User: Which surface of sugar fermentation stimulation protein B does this antibody Fv cover?
Target: MESKLIDWHPADIIAGLRKKGTSMAAESRRNGLSSSTQANALTRPWPKGELIIAKALGTEPWVIWPSRYHDPRTHEFIDRTRLMRARNKDKQNVE
Starting design: VH: EVQLVQSGAEVKKPGSSVKVSCKASGYNITKNPTHWVRQAPGQGLEWIGEIFPAFGSIKYNQKFKDRATLTVDKSTSTAYMELSSLRSEDTAVYYCARIGLKRGTRALGVWGQGTLVTVSS VL: DIQMTQSPSSVSASVGDRVTITCKASQSVRDALAWYQQKPGKSPKLLIYKASNLESGVPSRFSDSGSGTDFTLTISSLQPEDFATYFCQQGFSILLTFGGGTKVEIK

Predicted structure:
């Protein structure tokens, strides 16, 4: 039996950022976003926003949100960034 | 069925380089991080770095950043760790490892058998 | 960097004894803590992941308690096959770090 994937609680993410001397609003501004935009990563999948938060916390996105990064059946990592390097190799399909 | 099988022991002179291979079977090496860890004789474990091809991510312990190179050959399902400018203190068993089914904790559930690298004059 | 301080460095015990090993992180690692068993000449073997979860096939006499910075591995009734060195490892930060190890020996 696979143990249930448990993501960090949003309150813990916010507190973690404060302990690093930053905030959701500060990270939005540092990355060219409006002050409220980064909070969207707390409520729904958003790979770019997840990477910003993980970098600020000094960890990996899949440590914070394992449910967003693993296939529940195969347990393999899910490519949330669409493998940008593979797409640059002469690929013709529409995204 | 998930296995990591490493290349054999090596004896090297100071100043040379070593490249240790780690062949993965039973999973897709590009979709999982591969970690490298070493253990000097009678000592603890020291993390060298991580390569995660699907994320285009290579991360190094700062101690090794200028001397270590991590690569993956997708066609042979083989990860490589190269360490240059070898010194006697680089004598250690070198392990490759990956995360098991313990998602979200970076616990290393699968280990290669280890490769002894001996650096001596 | 997150330093992992493990104690004791060695323990001498008899079969059937309760053995405890502690691991302290220099800052919170939440539950991103693993324990490994290593026998001479062998690769480390994962025992416990995510602080309290037993790896498949590991006997129930192994357990962990703690979170954040302070963790304890307990072997409730030491068996002959439990002679080994034990390491903790934090997986929270990008740089993975390990405790210095605890060698468990028969008295």
């Amino acid at each position: 039996m696979e143990s249930k994937l448990i993501d960090w609680h949003p309150a813990d993410i916010i507190a973690g950022l404060r302990k690093k001397g930053t905030s959701m609003a500060a990270e939005s501004r540092r990355n060219g976003l409006s002050s409220s935009t980064q909070a969207n990563a707390l409520t729904r999948p958003w790979p770019k926003g997840e990477l910003i938060i993980a970098k600020a916390l000094g960890t990996e996105p899949w440590v914070i949100w394992p449910s967003r990064y693993h296939d529940p059946r195969t347990h393999e990592f899910i490519d949330r960034t669409r493998l940008m390097r593979a797409r640059n190799k002469d690929k013709q399909n529409v995204e | 069925e998930v296995q990591l099988v490493q290349s054999g022991a090596e004896v090297k002179k100071p100043g040379s380089s070593v490249k240790v291979s780690c062949k993965a079977s039973g999973y897709n090496i590009t979709k999982n991080p591969t970690h490298w860890v070493r253990q000097a004789p009678g000592q603890g474990l020291e993390w060298i770095g991580e390569i995660f091809p699907a994320f285009g991510s290579i991360k190094y312990n700062q101690k090794f950043k200028d001397r270590a190179t991590l690569t993956v050959d997708k066609s042979t399902s083989t990860a490589y760790m190269e360490l240059s400018s070898l010194r006697s203190e680089d004598t250690a068993v070198y392990y490759c490892a990956r995360i098991g089914l313990k998602r979200g904790t970076r616990a290393l559930g699968v280990w290669g058998q280890g490769t002894l690298v001996t650096v001596s004059s | 960097d997150i330093q992992m301080t493990q104690s004791p460095s060695s323990v001498s015990a008899s079969v059937g004894d309760r053995v405890t090993i502690t691991c302290k992180a220099s800052q919170s690692v939440r539950d991103a803590l693993a324990w490994y068993q290593q026998k001479p000449g062998k690769s480390p073997k994962l025992l416990i992941y995510k602080a309290s979860n037993l790896e498949s096939g590991v006997p129930s006499r192994f357990s962990d308690s703690g979170s954040g910075t302070d963790f304890t591995l307990t072997i409730s009734s030491l068996q002959p096959e439990d002679f080994a060195t034990y390491f903790c490892q934090q997986g929270f930060s990008i740089l993975l770090t390990f405790g210095g190890g605890t060698k468990v020996e028969i008295k």

Advisor: It covers a patch of helices and loops rich in aromatic residues, including Trp8, Trp62, Tyr69 and Phe77, alongside Val63 and the acidic Glu60. All structures and outcomes here are computational predictions, not assay results. Binder residues carry H: for the heavy chain or L: for the light, target residues have no prefix, and numbering is sequential along each chain. Each step edits the incumbent, the best design so far.

User: Does L:Ser93 to Asp gain or lose affinity compared with the start?

Advisor: It loses predicted affinity and is dropped. This CDR-L3 serine only grazes Gly58. Aspartate may be too large or too costly to desolvate there, but the variant has no reliable pose to inspect.

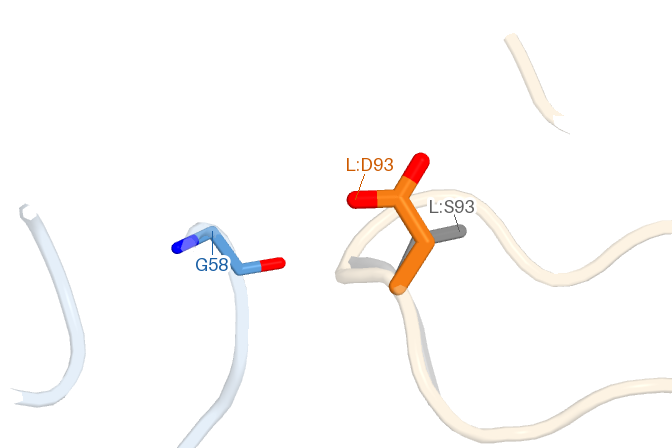
L:Ser93 to Asp is overlaid on the earlier pose near Gly58, with the old side chain gray, the new one orange and the target blue. Throughout, dashed lines are the polar contacts of just the one model drawn; the text counts only contacts that most of the models share.

User: Tell me what L:Arg30 to Gly does to affinity.

Advisor: It is predicted to lower it, so the incumbent stays. In CDR-L1, the arginine lies against Trp8 and Asp12, forming a salt bridge with the latter. Glycine has no side chain for either job, which may be why no dependable pose emerges.

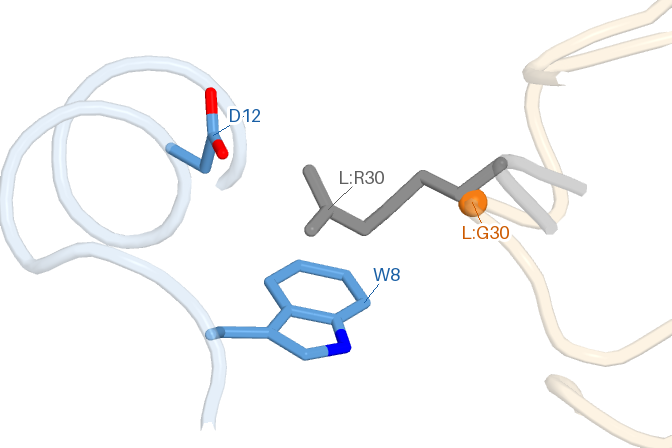
L:Arg30 to Gly is shown with Trp8 and Asp12.

User: Sort H:Gly104 to His plus L:Ala32 to Tyr: stronger binder, weaker binder or no change?

Advisor: Stronger binder, as modelled, and both edits carry forward. In CDR-H3, glycine merely brushes the target, whereas histidine hydrogen-bonds to Ser3 and nestles against it, Leu5, Pro66, His70 and His75. In CDR-L1, alanine makes no lasting contact, whereas tyrosine rests on Val63 and hydrogen-bonds to its backbone.

The pose shifts, bringing H:Arg103 against Glu76 and Phe77, and L:Ile94 against Glu60, while H:Arg106 loses its packing with Glu60, and L:Arg30 with Asp12. Both rings plausibly fill empty space, but neither can take the credit alone.

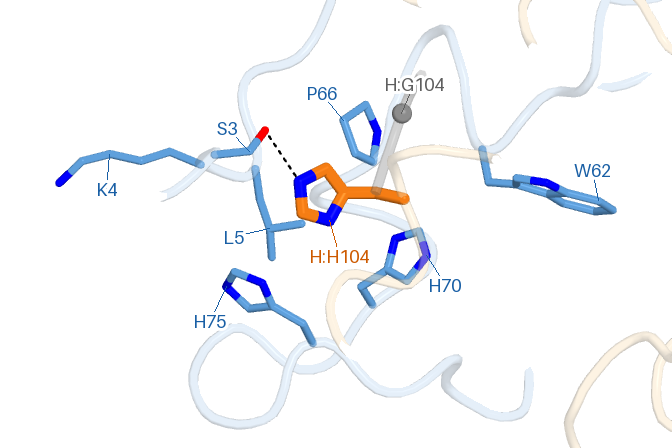
H:Gly104 to His is shown with Ser3, Leu5, Pro66, His70 and His75.

User: Does H:Ala54 to Leu reduce affinity?

Advisor: Yes, predicted affinity falls sharply, and alanine stays. This CDR-H2 residue has no stable target contact and the variant cannot be placed reliably, so the contacts do not explain the loss.

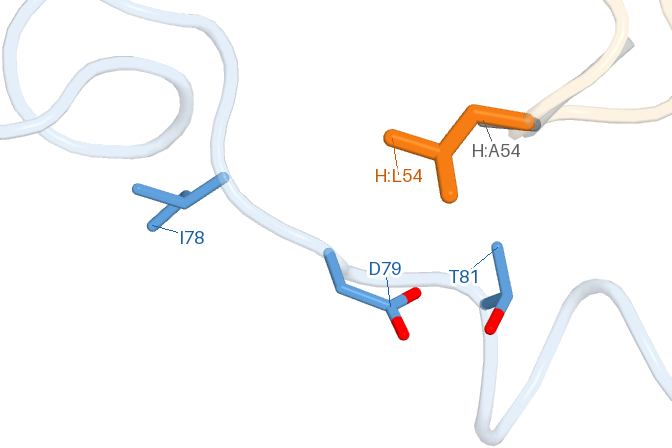
H:Ala54 to Leu is overlaid on the earlier pose near Ile78, Asp79 and Thr81.

User: Does H:Arg103 to Gly with H:Arg106 to Asn compromise recognition?

Advisor: Yes, severely in the prediction, so neither is kept. In the incumbent's CDR-H3, H:Arg103 leans on Glu76 and Phe77, while H:Arg106 touches Val63 and forms a salt bridge with Glu60. The variant has no trustworthy pose. Lost reach and positive charge are likely causes, though the edits cannot be separated.

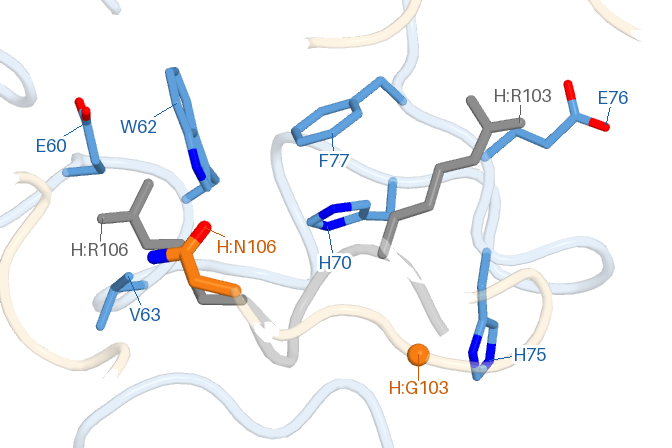
H:Arg103 to Gly and H:Arg106 to Asn are overlaid on the earlier pose near Glu60, Val63, Glu76 and Phe77.

User: Does L:Ser93 to Thr gain or lose affinity against the incumbent?

Advisor: It loses a great deal of predicted affinity and is set aside. Serine just skims Gly58, and with threonine the binding mode becomes uncertain. Since neutral threonine and charged aspartate both do worse, limited room or backbone preference seems a better explanation than charge alone.

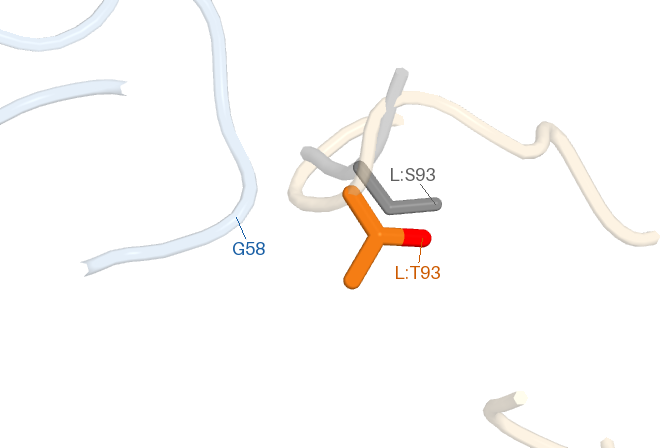
L:Ser93 to Thr is shown beside Gly58.

User: What does H:Phe55 to Gln do to affinity?

Advisor: It lowers computed affinity, so phenylalanine remains. This CDR-H2 ring sits against Trp62 and Tyr69. Glutamine keeps Trp62, touches and hydrogen-bonds to Asp79, and makes a backbone hydrogen bond with Arg82. As the pose moves, L:Tyr32 gains a hydrogen bond to Trp8, but H:Pro33 leaves Phe77, H:Phe52 leaves Trp62 and H:Arg103 leaves Glu76. The new polar bonds apparently cannot repay the lost aromatic packing.

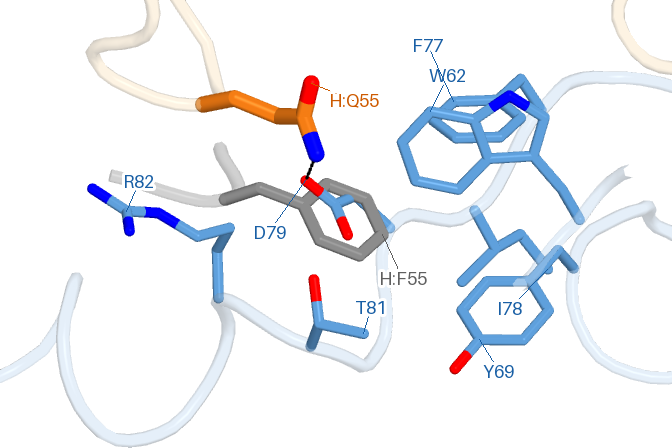
H:Phe55 to Gln is shown with Trp62, Tyr69, Asp79 and Arg82.

User: Is L:Phe92 to Tyr a stronger binder, a weaker binder or no change?

Advisor: A weaker binder by prediction, and it is not kept. In CDR-L3, phenylalanine presses against Trp8 and Thr59, with a backbone hydrogen bond to Thr59. Tyrosine retains that bond and the Trp8 contact but loses the Thr59 packing, perhaps because accommodating its hydroxyl displaces the ring.

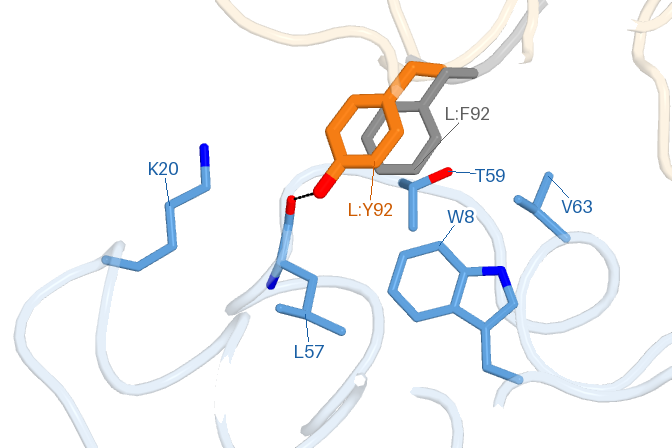
L:Phe92 to Tyr is shown with Trp8, Lys20, Leu57, Thr59 and Val63.

User: Does L:Asn53 to Pro with L:Phe92 to Arg reduce affinity?

Advisor: Yes, the computed drop is large, and both are discarded. L:Asn53, in CDR-L2, touches Ser3 and hydrogen-bonds to its backbone, a bond proline's side chain cannot make. Arginine puts a charge where phenylalanine meets Trp8 and Thr59. Either edit could be responsible, and the variant has no credible pose.

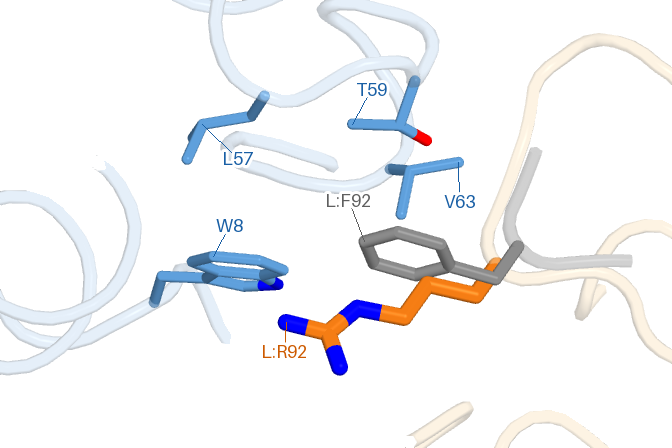
L:Phe92 to Arg is overlaid on the earlier pose near Trp8, Leu57, Thr59 and Val63.

User: Does H:Phe52 to Trp compromise recognition?

Advisor: Yes, modelled recognition suffers, and the incumbent stands. Either ring at this CDR-H2 position contacts Trp62 and Phe77, but with tryptophan the pose changes. H:Phe55 trades Tyr69 for Asp79, H:Pro33 loses Phe77 and H:Arg103 loses Glu76, although L:Tyr32 gains a hydrogen bond to Trp8. The larger ring seems to unseat its neighbours.

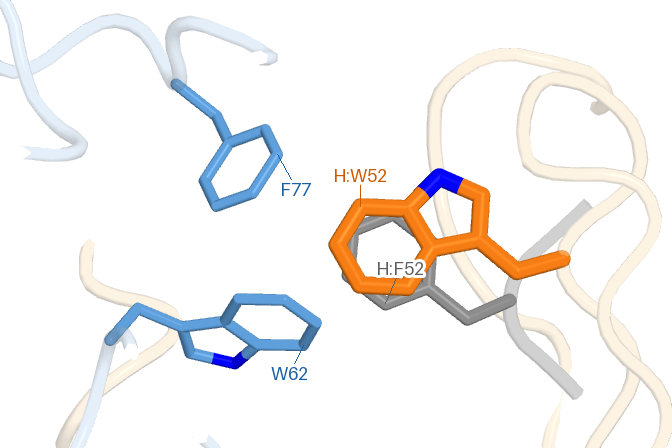
H:Phe52 to Trp is shown with Trp62 and Phe77.

User: Explain whether L:Phe92 to Asn gains or loses affinity.

Advisor: It is predicted to lose heavily and is dropped. No convincing pose emerges, and a small polar amide probably cannot replace the ring against Trp8 and Thr59. Together with the tyrosine result, this suggests a preference for a nonpolar ring.

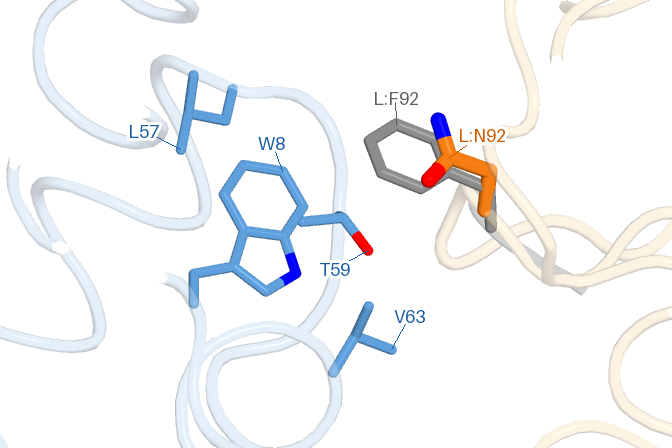
L:Phe92 to Asn is overlaid on the earlier pose near Trp8, Leu57, Thr59 and Val63.

User: Tell me what L:Ser93 to Gly does to affinity.

Advisor: It raises predicted affinity and joins the incumbent. Serine grazes Gly58, and glycine only grazes Gly58 and Thr59, so contacts explain little. Glycine may let the loop sit closer or bend more freely, which would also fit the losses with aspartate and threonine.

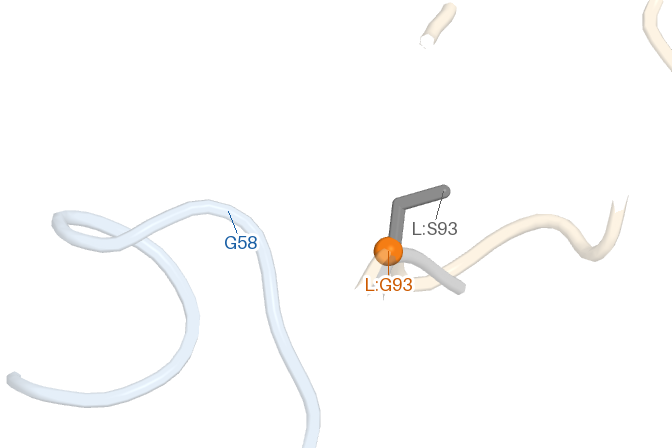
L:Ser93 to Gly is shown beside Gly58.

User: Where does L:Arg30 to Tyr fall: stronger, weaker or no change?

Advisor: Stronger, as computed, making it the new incumbent. At this stage arginine contacts only Trp8, as does tyrosine, so no new partner accounts for the gain. A flat ring may cover the indole better than a flexible arginine, while the glycine tried earlier offers no cover at all.

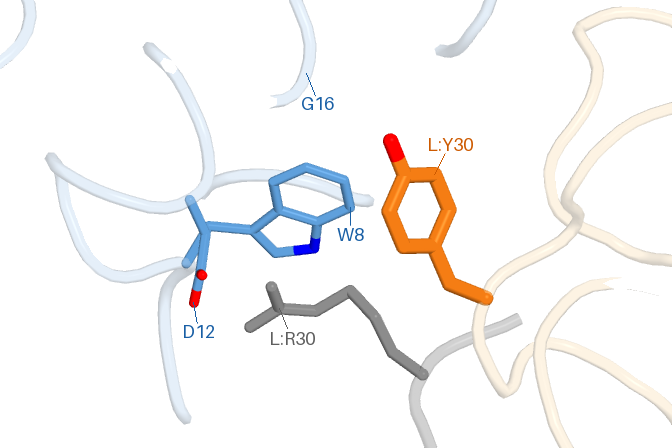
L:Arg30 to Tyr is shown with Trp8, Asp12 and Gly16.

User: Does H:Phe52 to Tyr reduce affinity?

Advisor: Yes, it is expected to, so phenylalanine stays. Tyrosine holds Phe77 but lets go of Trp62. The binder shifts, parting H:Pro33 from Phe77 and H:Phe55 from Tyr69, and breaking the backbone hydrogen bond between L:Ile94 and Gly58. As with tryptophan, the site seems to resist a side chain larger than phenylalanine.

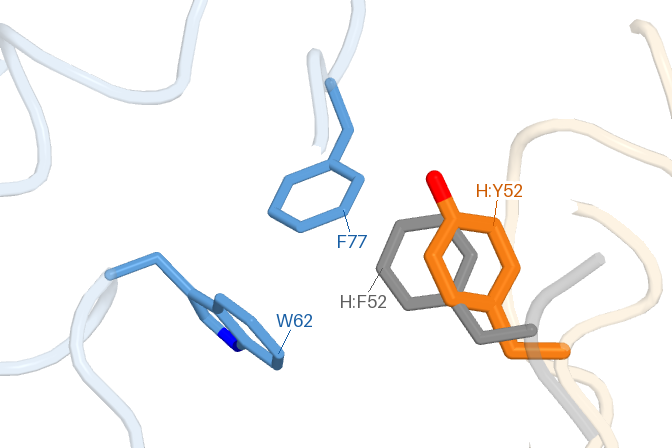
H:Phe52 to Tyr is shown with Trp62 and Phe77.

User: Does H:Arg106 to Tyr compromise recognition?

Advisor: Yes, predicted recognition is badly compromised, and arginine is retained. It lies against Val63 in the incumbent, while the variant cannot be confidently placed. A rigid ring may fit poorly there, and losing positive charge near Glu60 may also matter.

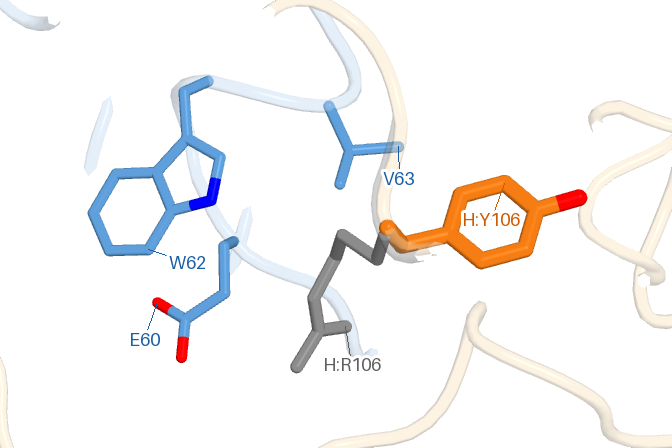
H:Arg106 to Tyr is overlaid on the earlier pose near Glu60, Trp62 and Val63.

User: Does H:Arg106 to Asn with L:Tyr30 to Arg gain or lose affinity?

Advisor: It loses much of its modelled affinity, and neither edit is kept. Asparagine only brushes Trp62 and Val63, giving up arginine's packing against Val63. L:Arg30 keeps the Trp8 contact and regains the Asp12 salt bridge. The pose shifts, separating H:Glu50 from the like-charged Glu60 but also L:Phe92 from Val63. Undoing the favorable tyrosine probably contributes, so asparagine cannot take all the blame.

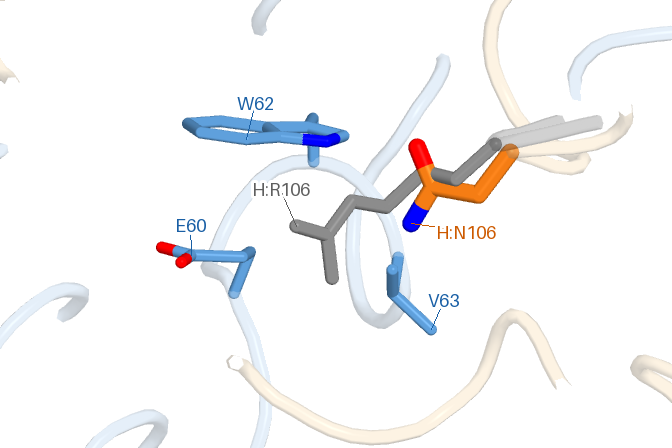
H:Arg106 to Asn is shown with Glu60, Trp62 and Val63.

User: Sort H:His104 to Tyr: stronger, weaker or no change?

Advisor: No appreciable change is predicted, so histidine stays. It hydrogen-bonds to the Lys4 backbone and rests against Leu5, Pro66 and His70. Tyrosine contacts Ser3, Leu5, His70 and His75, hydrogen-bonding to His75 instead. The exchange looks roughly even.

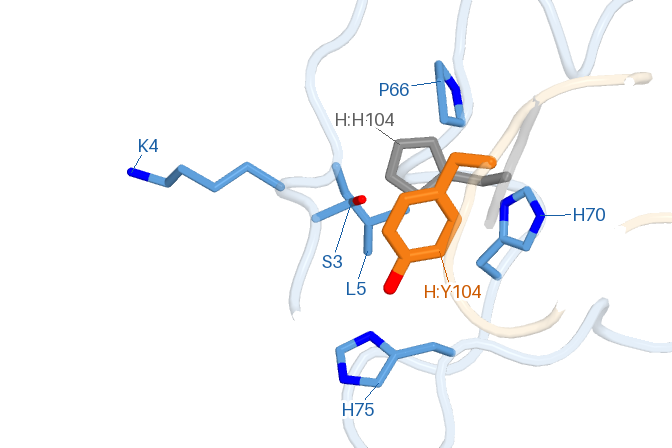
H:His104 to Tyr is shown with Ser3, Lys4, Leu5, Pro66, His70 and His75.

User: Which design is best overall?

Advisor: The one combining H:Gly104 to His, L:Ala32 to Tyr, L:Ser93 to Gly and L:Arg30 to Tyr. It is predicted to bind far better than the start, with moderate confidence in its interface.
Final design: VH: EVQLVQSGAEVKKPGSSVKVSCKASGYNITKNPTHWVRQAPGQGLEWIGEIFPAFGSIKYNQKFKDRATLTVDKSTSTAYMELSSLRSEDTAVYYCARIGLKRHTRALGVWGQGTLVTVSS VL: DIQMTQSPSSVSASVGDRVTITCKASQSVYDYLAWYQQKPGKSPKLLIYKASNLESGVPSRFSDSGSGTDFTLTISSLQPEDFATYFCQQGFGILLTFGGGTKVEIK

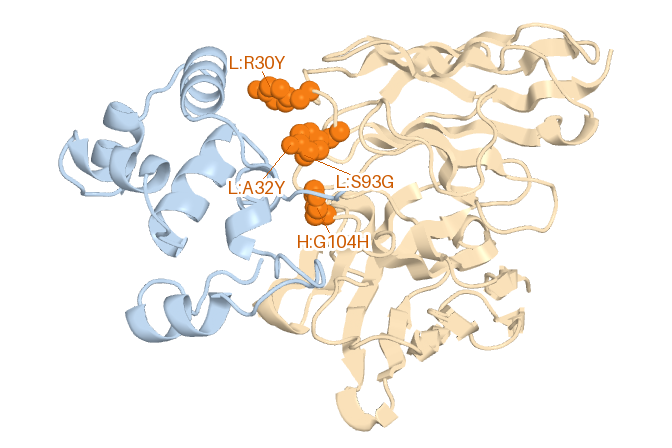
The whole final complex shows the target in pale blue, the binder in pale orange and the side chains that differ from the start as orange spheres.

User: What does this target want from a binder?

Advisor: The predictions favor well-fitted rings against its aromatic residues: phenylalanine at H:52 for Trp62 and Phe77, at H:55 for Trp62 and Tyr69, and at L:92 for Trp8, Thr59 and Val63, with tyrosine at L:30 also covering Trp8. Rings that can hydrogen-bond are favored as a pair, with tyrosine at L:32 by Val63 and Trp8, and histidine or tyrosine at H:104 by Leu5 and His70. Arginine is preferred at H:106 against Val63, and glycine at L:93, beside the backbone bond from L:Ile94 to Gly58.

The predictions argue against added bulk at H:52, H:54 or L:93, against stripping the side chain from L:30, and against more polar replacements for the interface phenylalanines, even those that bring new hydrogen bonds.